# Minibinder swaps against a Roseobacter sulfotransferase family protein

The target is a sulfotransferase family 2 domain-containing protein from Roseobacter litoralis.

Target sequence: MPLITADDKKLYFAHVPKVGGSSVVDYLTRRFGGPLAMNGSEFYKTKTKADMIMAPSHITAKTAAIMLPRDIDHSFTVVREPLSRILSQYRFQIGVSRMSQFGFSTWLRIVLSAARRDPRVYDNHIRPQSDMVPDQSMVFKFENKFSDMITWLDKITGQPAYDVEIGHLLKRKRPPIPILRQDVETIVAYYLADYERFGYAIPDFDEYDHDSKSQLRGMIGETVAYPLVKWQHRKWLK

Starting minibinder: MTAEEILDKQAELQMELMEAAKNGDDEKVEEKIKKIAKLIKKIFKKLNPDLDDDDEDFIEESAREHLEGLVKEELN

Folding the sequences together gives this model.
């Protein structure tokens, strides 16, 4: 999670997964210097040094309130429409793991069932964005791109933007993913707080196909998720 | 079998398990729990080919634990 020092201002970027946050962190590093601090308490012990040690962690707002210094001048974040966000997570996981053996509906049932048991699964990548965004954060929407965020950063830091662009913002066309009505209903129910807090329109369920087998897939998600979470916890104790 | 085909078989067996539980057929309940737990182990092996025998046993027992919980809930 990036903690930035721009002269005498301390900025916290709440890094929500799958919202272009890696591009934002790269931009912040190139603009304000790096590496950015990964641990707020450790950062203040070393004074005003900003360090980026690893890819930013996706901590909750509660964790941030404990770990970060109390003198943060501004918190900001990027959020994304929850259906689009969870689809991005699916595309990521099938590209980097053997989860490619599952279609979206099957994958969704497994990961949401696992997240209900332990919301920390997949390094908070399934967790609702509302859990990760501090209450008084400036919120920017992924769908509006990043120009408003950059303008806001120029304003609050008093520094004009340099010739630094957020890299790799161009989208390439991706294969369509079949999405069932029941998938959308489940996603909206799980992420309802995100739709409400960030003002996203709830999808029209009638635009999505219904499959009579979708209820059977709900049962398999839980039966896979229970051993999955238990096995992850066992590995932590080894 | 593909991972999706294994999951389809699991769902089928899990419906049969719940029916057996409703009927009080303890022998069929145990039979279905064993079959489903082995299918769950097979799924995990496909996703993680480097599982050792201890991990495979742990996964199978964890699946059994969950299924026994589902049967207990059905009887209440």
């Amino acid at each position: 999670m990036p903690l930035i020092t721009a002269d005498d201002k301390k900025l916290y970027f709440a890094h929500v997964p799958k919202v272009g946050g890696s591009s934002v962190v790269d931009y912040l590093t190139r603009r304000f210097g790096g590496p950015l601090a990964m641990n707020g308490s450790e950062f203040y012990k070393t004074k005003t040094k900003a360090d980026m040690i690893m890819a930013p962690s996706h901590i909750t707002a509660k964790t941030a309130a404990i770990m970060l210094p109390r003198d943060i001048d501004h918190s900001f974040t990027v959020v994304r429409e929850p259906l689009s966000r969870i689809l991005s997570q699916y595309r990521f996981q099938i590209g980097v793991s053997r989860m490619s053996q599952f279609g979206f509906s099957t994958w969704l049932r497994i990961v949401l069932s696992a997240a209900r048991r332990d919301p920390r699964v997949y390094d908070n990548h399934i967790r609702p964005q509302s859990d990760m965004v501090p209450d008084q954060s400036m919120v920017f929407k992924f769908e509006n791109k990043f120009s408003d965020m950059i303008t806001w950063l120029d304003k609050i830091t008093g520094q004009p933007a340099y010739d630094v662009e957020i890299g790799h913002l161009l989208k390439r066309k991706r294969p369509p993913i079949p999405i069932l009505r029941q998938d959308v209903e489940t996603i909206v129910a799980y992420y309802l707080a995100d739709y409400e807090r960030f003002g996203y329109a709830i999808p029209d369920f009638d635009e999505y196909d219904h499959d009579s087998k979708s209820q059977l897939r709900g049962m398999i998600g839980e039966t896979v998720a229970y051993p999955l979470v238990k096995w992850q916890h066992r590995k932590w104790l080894k | 079998m593909t991972a999706e085909e294994i999951l389809d078989k699991q769902a089928e067996l899990q419906m049969e398990l719940m029916e057996a539980a409703k009927n009080g057929d303890d022998e069929k309940v145990e039979e279905k729990i064993k079959k489903i737990a082995k299918l769950i182990k097979k799924i995990f092996k496909k996703l993680n080919p480097d599982l050792d025998d201890d991990d495979e046993d742990f996964i199978e027992e964890s699946a059994r634990e969950h299924l026994e919980g589902l049967v207990k809930e059905e009887l209440n």

All structures and binding outcomes here come from computation, not measurement.

## The end of helix 2 and the face of helix 3

Round 1. The K46R variant looks like a better predicted binder than the starting design. At the end of binder helix 2, K46 hydrogen bonds to target Q101 through its backbone. Arginine keeps that bond and adds one from its side chain, while binder E4 gains a salt bridge to target R217. The reach of the guanidinium group plausibly helps. K46R is carried forward as the running best.

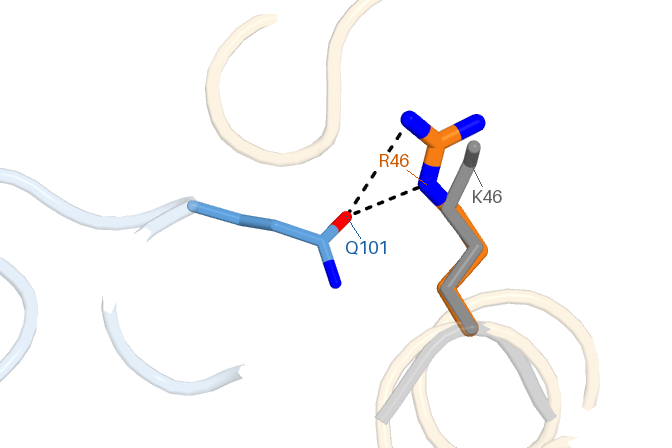
K46R beside target Q101, with the old side chain in gray, the new one in orange and the target in blue. The close-ups each come from a single predicted structure, whose polar contacts are dashed; only those that persist from model to model count as bonds in the text.

Round 2. If H66K is applied, binding is expected to go down. In binder helix 3, H66 rests against target E222, T223 and Y226. Lysine loses the T223 contact and puts a positive charge near target R117. Repulsion and the missing ring are both likely costs, and H66 stays.

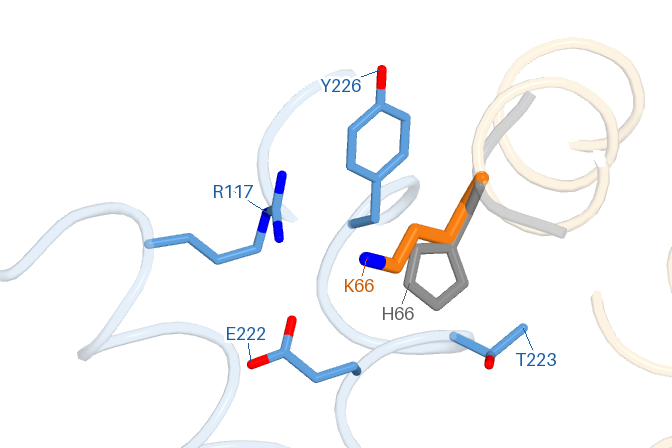
H66K with target R117, E222, T223 and Y226.

Round 3. With R46A, the binder is predicted to grip the target far worse. Alanine loses both the backbone and side-chain hydrogen bonds to target Q101, and only grazes that residue and R98. Binder D55 also loses its hold on target W231. A methyl group seems too small to secure this helix end, and R46 stays.

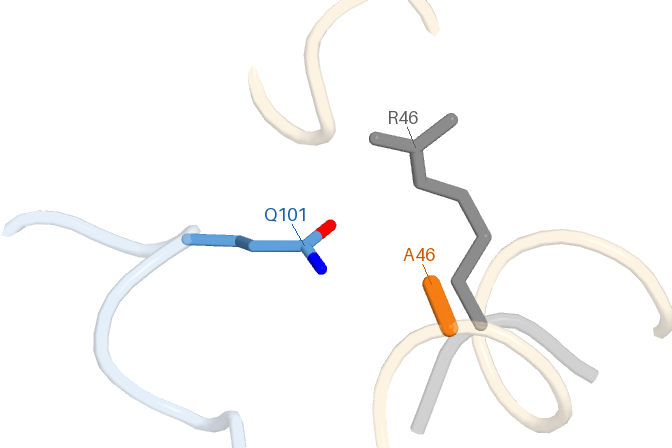
R46A beside target Q101.

Round 4. When it comes to F58M, modelled binding gets much worse. F58, in binder helix 3, lies against target K230, W231 and R234, and methionine reaches the same residues. A flat, rigid ring may fit the tryptophan and the long basic side chains better than a flexible thioether does. Contacts also shift elsewhere, with gains along binder helix 3 and losses along helix 1. The swap is dropped.

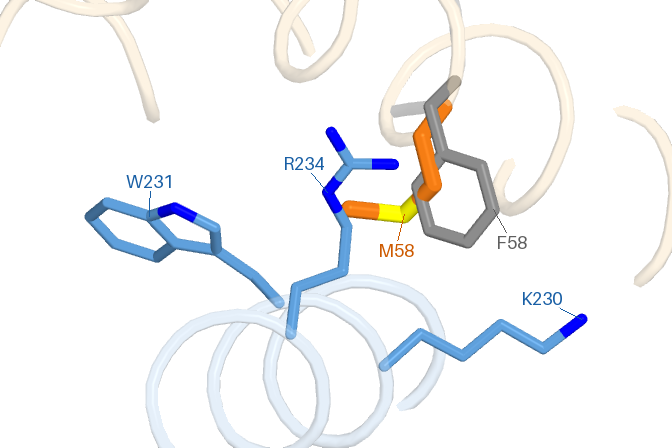
F58M with target K230, W231 and R234.

## Helix 1, the loop and the far end of helix 3

Round 5. Our model suggests that L7A enhances recognition of the target. L7, in binder helix 1, touches target F102 and I220, whereas alanine keeps only I220. New backbone hydrogen bonds run from binder A3 to target Q101 and from binder D54 to target R234. The smaller residue may let the helix settle more comfortably. Binder R46 loses its side-chain bond to Q101, so that bond appears dispensable. L7A joins K46R in the running best.

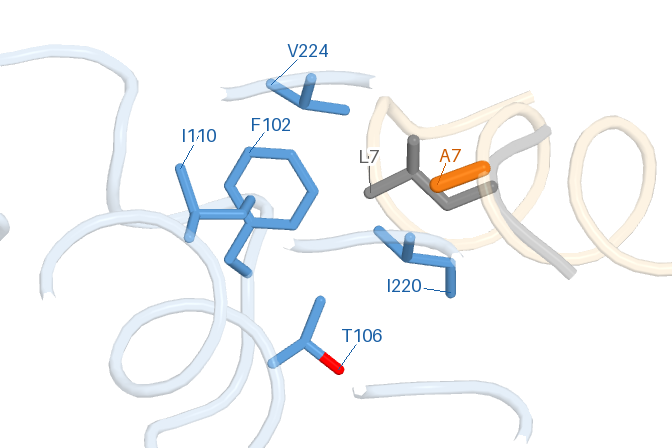
L7A with target F102, T106, I110, I220 and V224.

Round 6. The N48H variant looks like a worse predicted binder than the running best. N48 sits in the binder loop after helix 2, against target W231. Histidine keeps that contact, but binder L47 loses target R98 and binder D54 loses its bond to target R234. The bulkier ring may disturb the loop, and N48 stays.

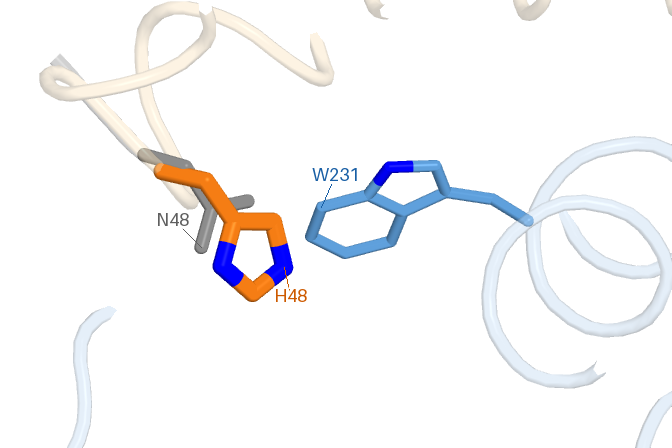
N48H beside target W231.

Round 7. If E65D is applied, binding is expected to stay flat. E65, in binder helix 3, makes a hydrogen bond to target Y226 and a salt bridge to target K230. The shorter aspartate makes neither and just brushes Y226. These polar links may be worth little because water competes for them. The running best keeps E65.

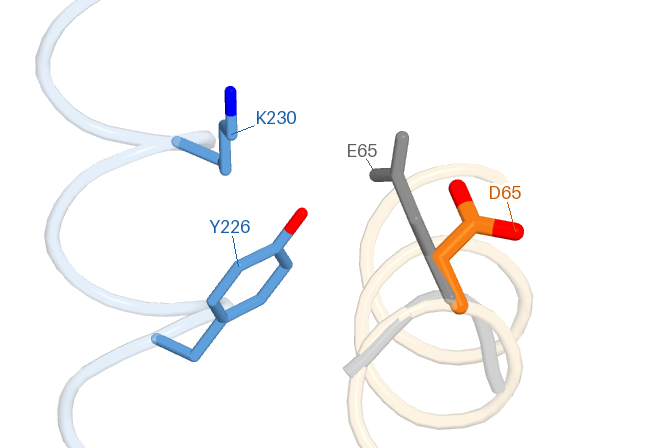
E65D with target Y226 and K230.

Round 8. With D8E, the modelled grip on the target is about the same. D8, in binder helix 1, hardly reaches target I220, and glutamate only skims target K213, L216 and I220. The charge is unchanged and no firm contact forms. Binder E4 loses its salt bridge to target R217 without evident cost. The swap is not kept.

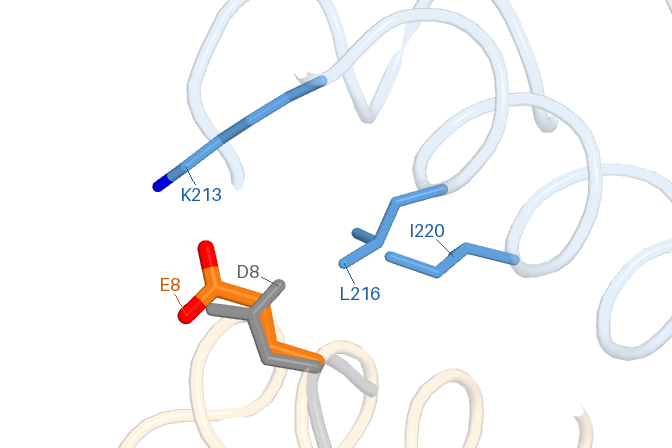
D8E with target K213, L216 and I220.

Round 9. As for L70H, predicted binding gets far worse. L70, in binder helix 3, has no lasting target contact, and histidine merely grazes target M219. Helix 1 contacts rearrange, with binder E4 leaving target F102 and binder M15 leaving target M219. The local contacts do not explain so large a drop, but leucine may support the binder's own fold. L70 stays.

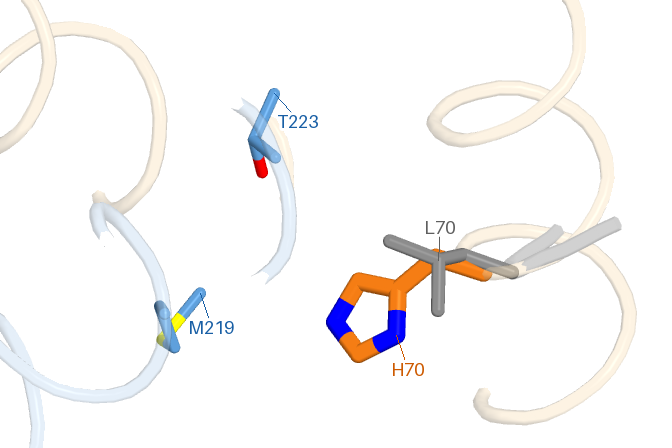
L70H with target M219 and T223.

## Around target Q101, F102 and I220

Round 10. Our model suggests that R46Y severely hinders recognition of the target. Tyrosine leans on target Q101, and its backbone hydrogen bond goes to target R98 in place of Q101. Binder A3 also loses its bond to Q101, and binder E4 its packing against target F102 and T106. Taken with the lysine and alanine results, this suggests a preference for a long, flexible, basic side chain. R46 stays.

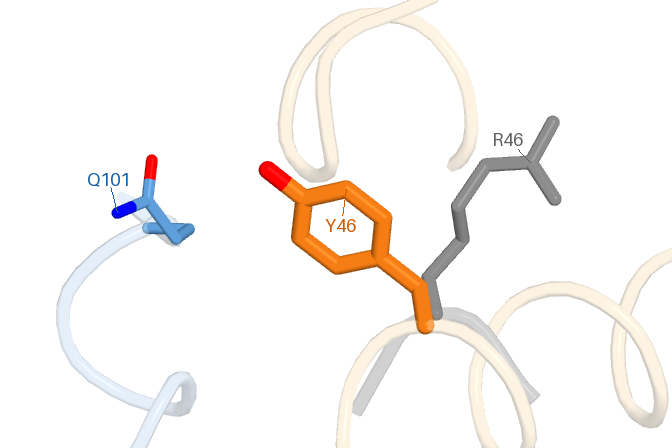
R46Y beside target Q101.

Round 11. The L47Y variant looks like a far weaker predicted binder than the running best. L47, at the tip of binder helix 2, nestles among target R98, M99 and F102. Tyrosine keeps these and adds Q101, but binder A3 loses its bond to Q101, and binder E4 loses packing on target T106 and its salt bridge to target R217. The larger ring probably crowds the start of helix 1, and the swap is dropped.

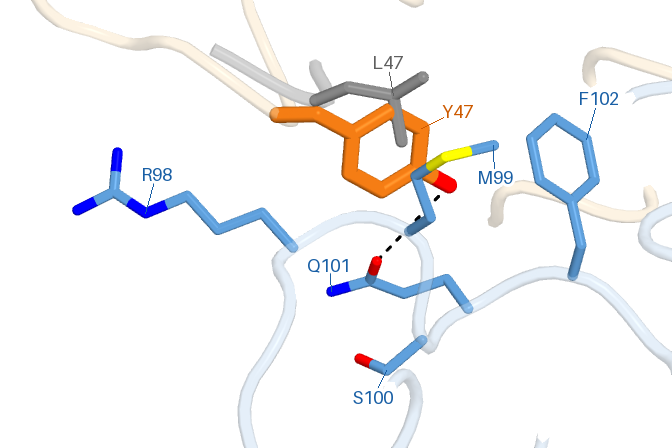
L47Y with target R98, M99, S100, Q101 and F102.

Round 12. If A11G is applied, computed binding stays level. A11, in binder helix 1, sits against target L216 and I220, which glycine scarcely reaches. New contacts from binder Q10 to target I220 and binder I40 to target V224 may offset the missing methyl group. The running best keeps A11.

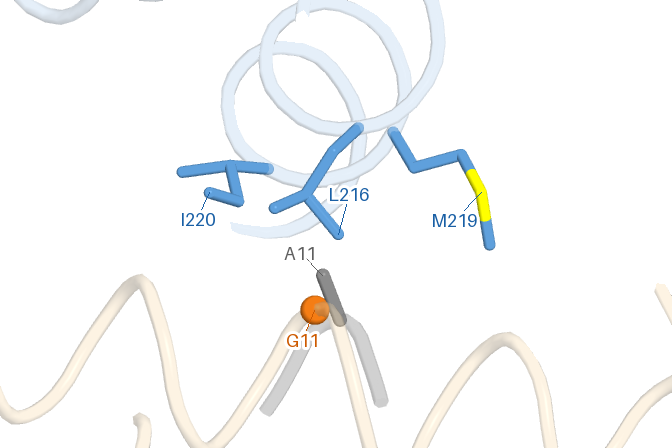
A11G with target L216, M219 and I220.

Round 13. With A3S, the binder is predicted to grip the target much worse. At the start of binder helix 1, A3 fits against target Q101 and F102 and bonds to Q101 through its own backbone. Serine keeps F102 but bonds instead to the backbone of Q101, while binder E4 loses packing against target F102 and T106. Accommodating the hydroxyl may shift the helix. A3 stays.

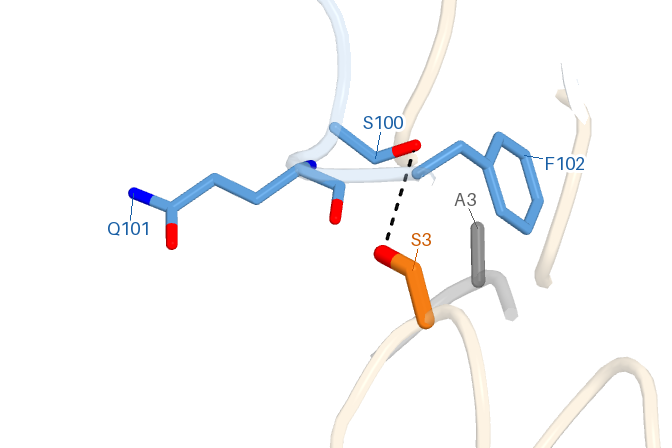
A3S with target S100, Q101 and F102.

## Along the target helix from M219 to P227

Round 14. When it comes to H66Y, predicted binding stays where it was. Tyrosine covers target E222, T223 and Y226 as histidine does, although binder D54 loses its bond to target R234. Since lysine fares worse here, a ring without a fixed positive charge seems to suit the site. The running best keeps H66.

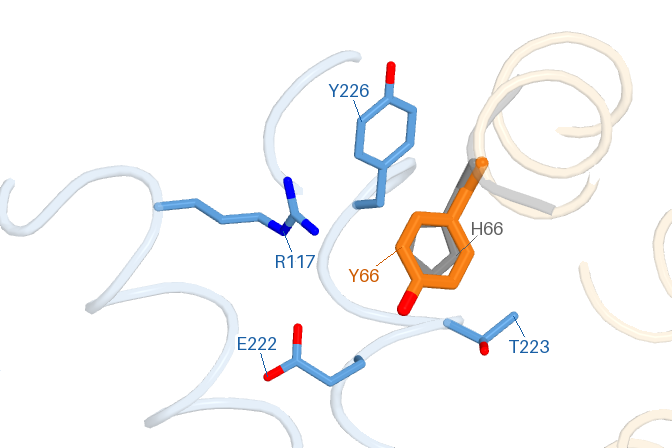
H66Y with target R117, E222, T223 and Y226.

Round 15. Our model suggests that A63R greatly hinders recognition of the target. A63, in binder helix 3, makes glancing contact with target P227. The arginine variant cannot be placed reliably, so there are no new contacts to interpret. A long, charged side chain may simply lack room. The swap is dropped.

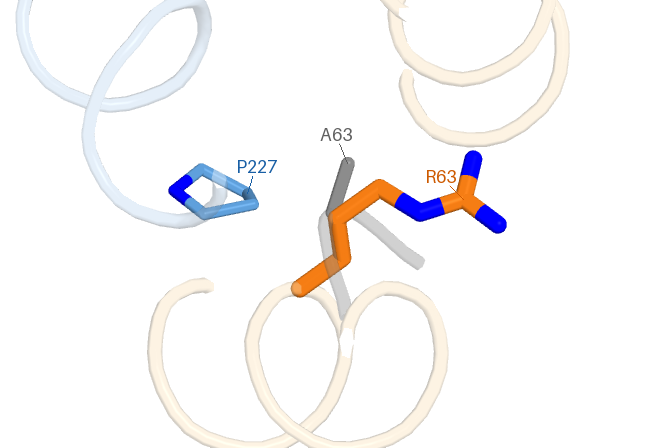
A63R beside target P227.

Round 16. The Q14F variant looks like a much worse predicted binder than the running best. Q14, in binder helix 1, lies against target M219 and hydrogen bonds to target T223. Phenylalanine keeps M219 but cannot make that bond, and binder E4 and D54 also lose target contacts. Both the missing amide and the added bulk may contribute. Q14 stays.

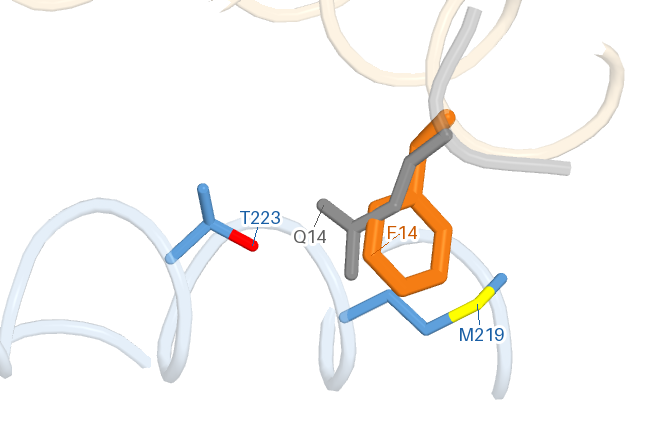
Q14F with target M219 and T223.

## The whole interface

The overall best design carries K46R and L7A. It is predicted to bind far better than the start, with a confidently modelled interface.

Final sequence: MTAEEIADKQAELQMELMEAAKNGDDEKVEEKIKKIAKLIKKIFKRLNPDLDDDDEDFIEESAREHLEGLVKEELN

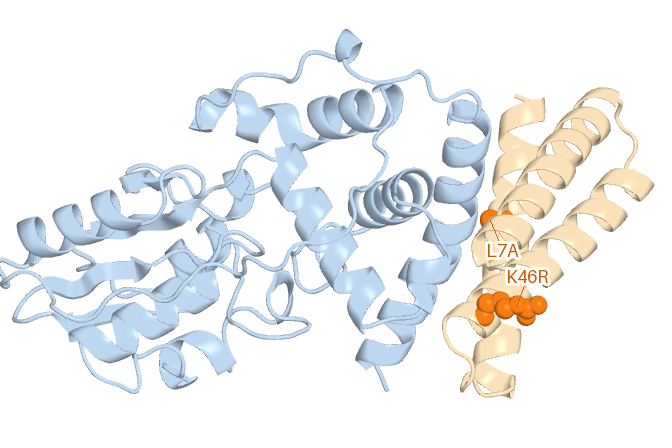
The final complex, with the target in pale blue, the binder in pale orange and the side chains from L7A and K46R as orange spheres.

Around target Q101 and F102, the predictions favor alanine at binder positions 3 and 7, arginine at 46 and leucine at 47. Serine at 3, alanine at 46 and tyrosine at 46 or 47 all carry large predicted costs.

Along the target helix from L216 to R234, they favor a hydrogen-bonding glutamine at binder position 14, phenylalanine over methionine at 58, asparagine over histidine at 48, and histidine or tyrosine at 66. Binder F44 fills a hydrophobic patch around target W231, and binder D55 pairs with target R234 and K238, though no swap tests either.

Modest changes at binder positions 8, 11 and 65 make little predicted difference. The predictions favor avoiding lysine near target R117 and leaving binder A63 small and L70 hydrophobic, even though those two have little or no contact with the target.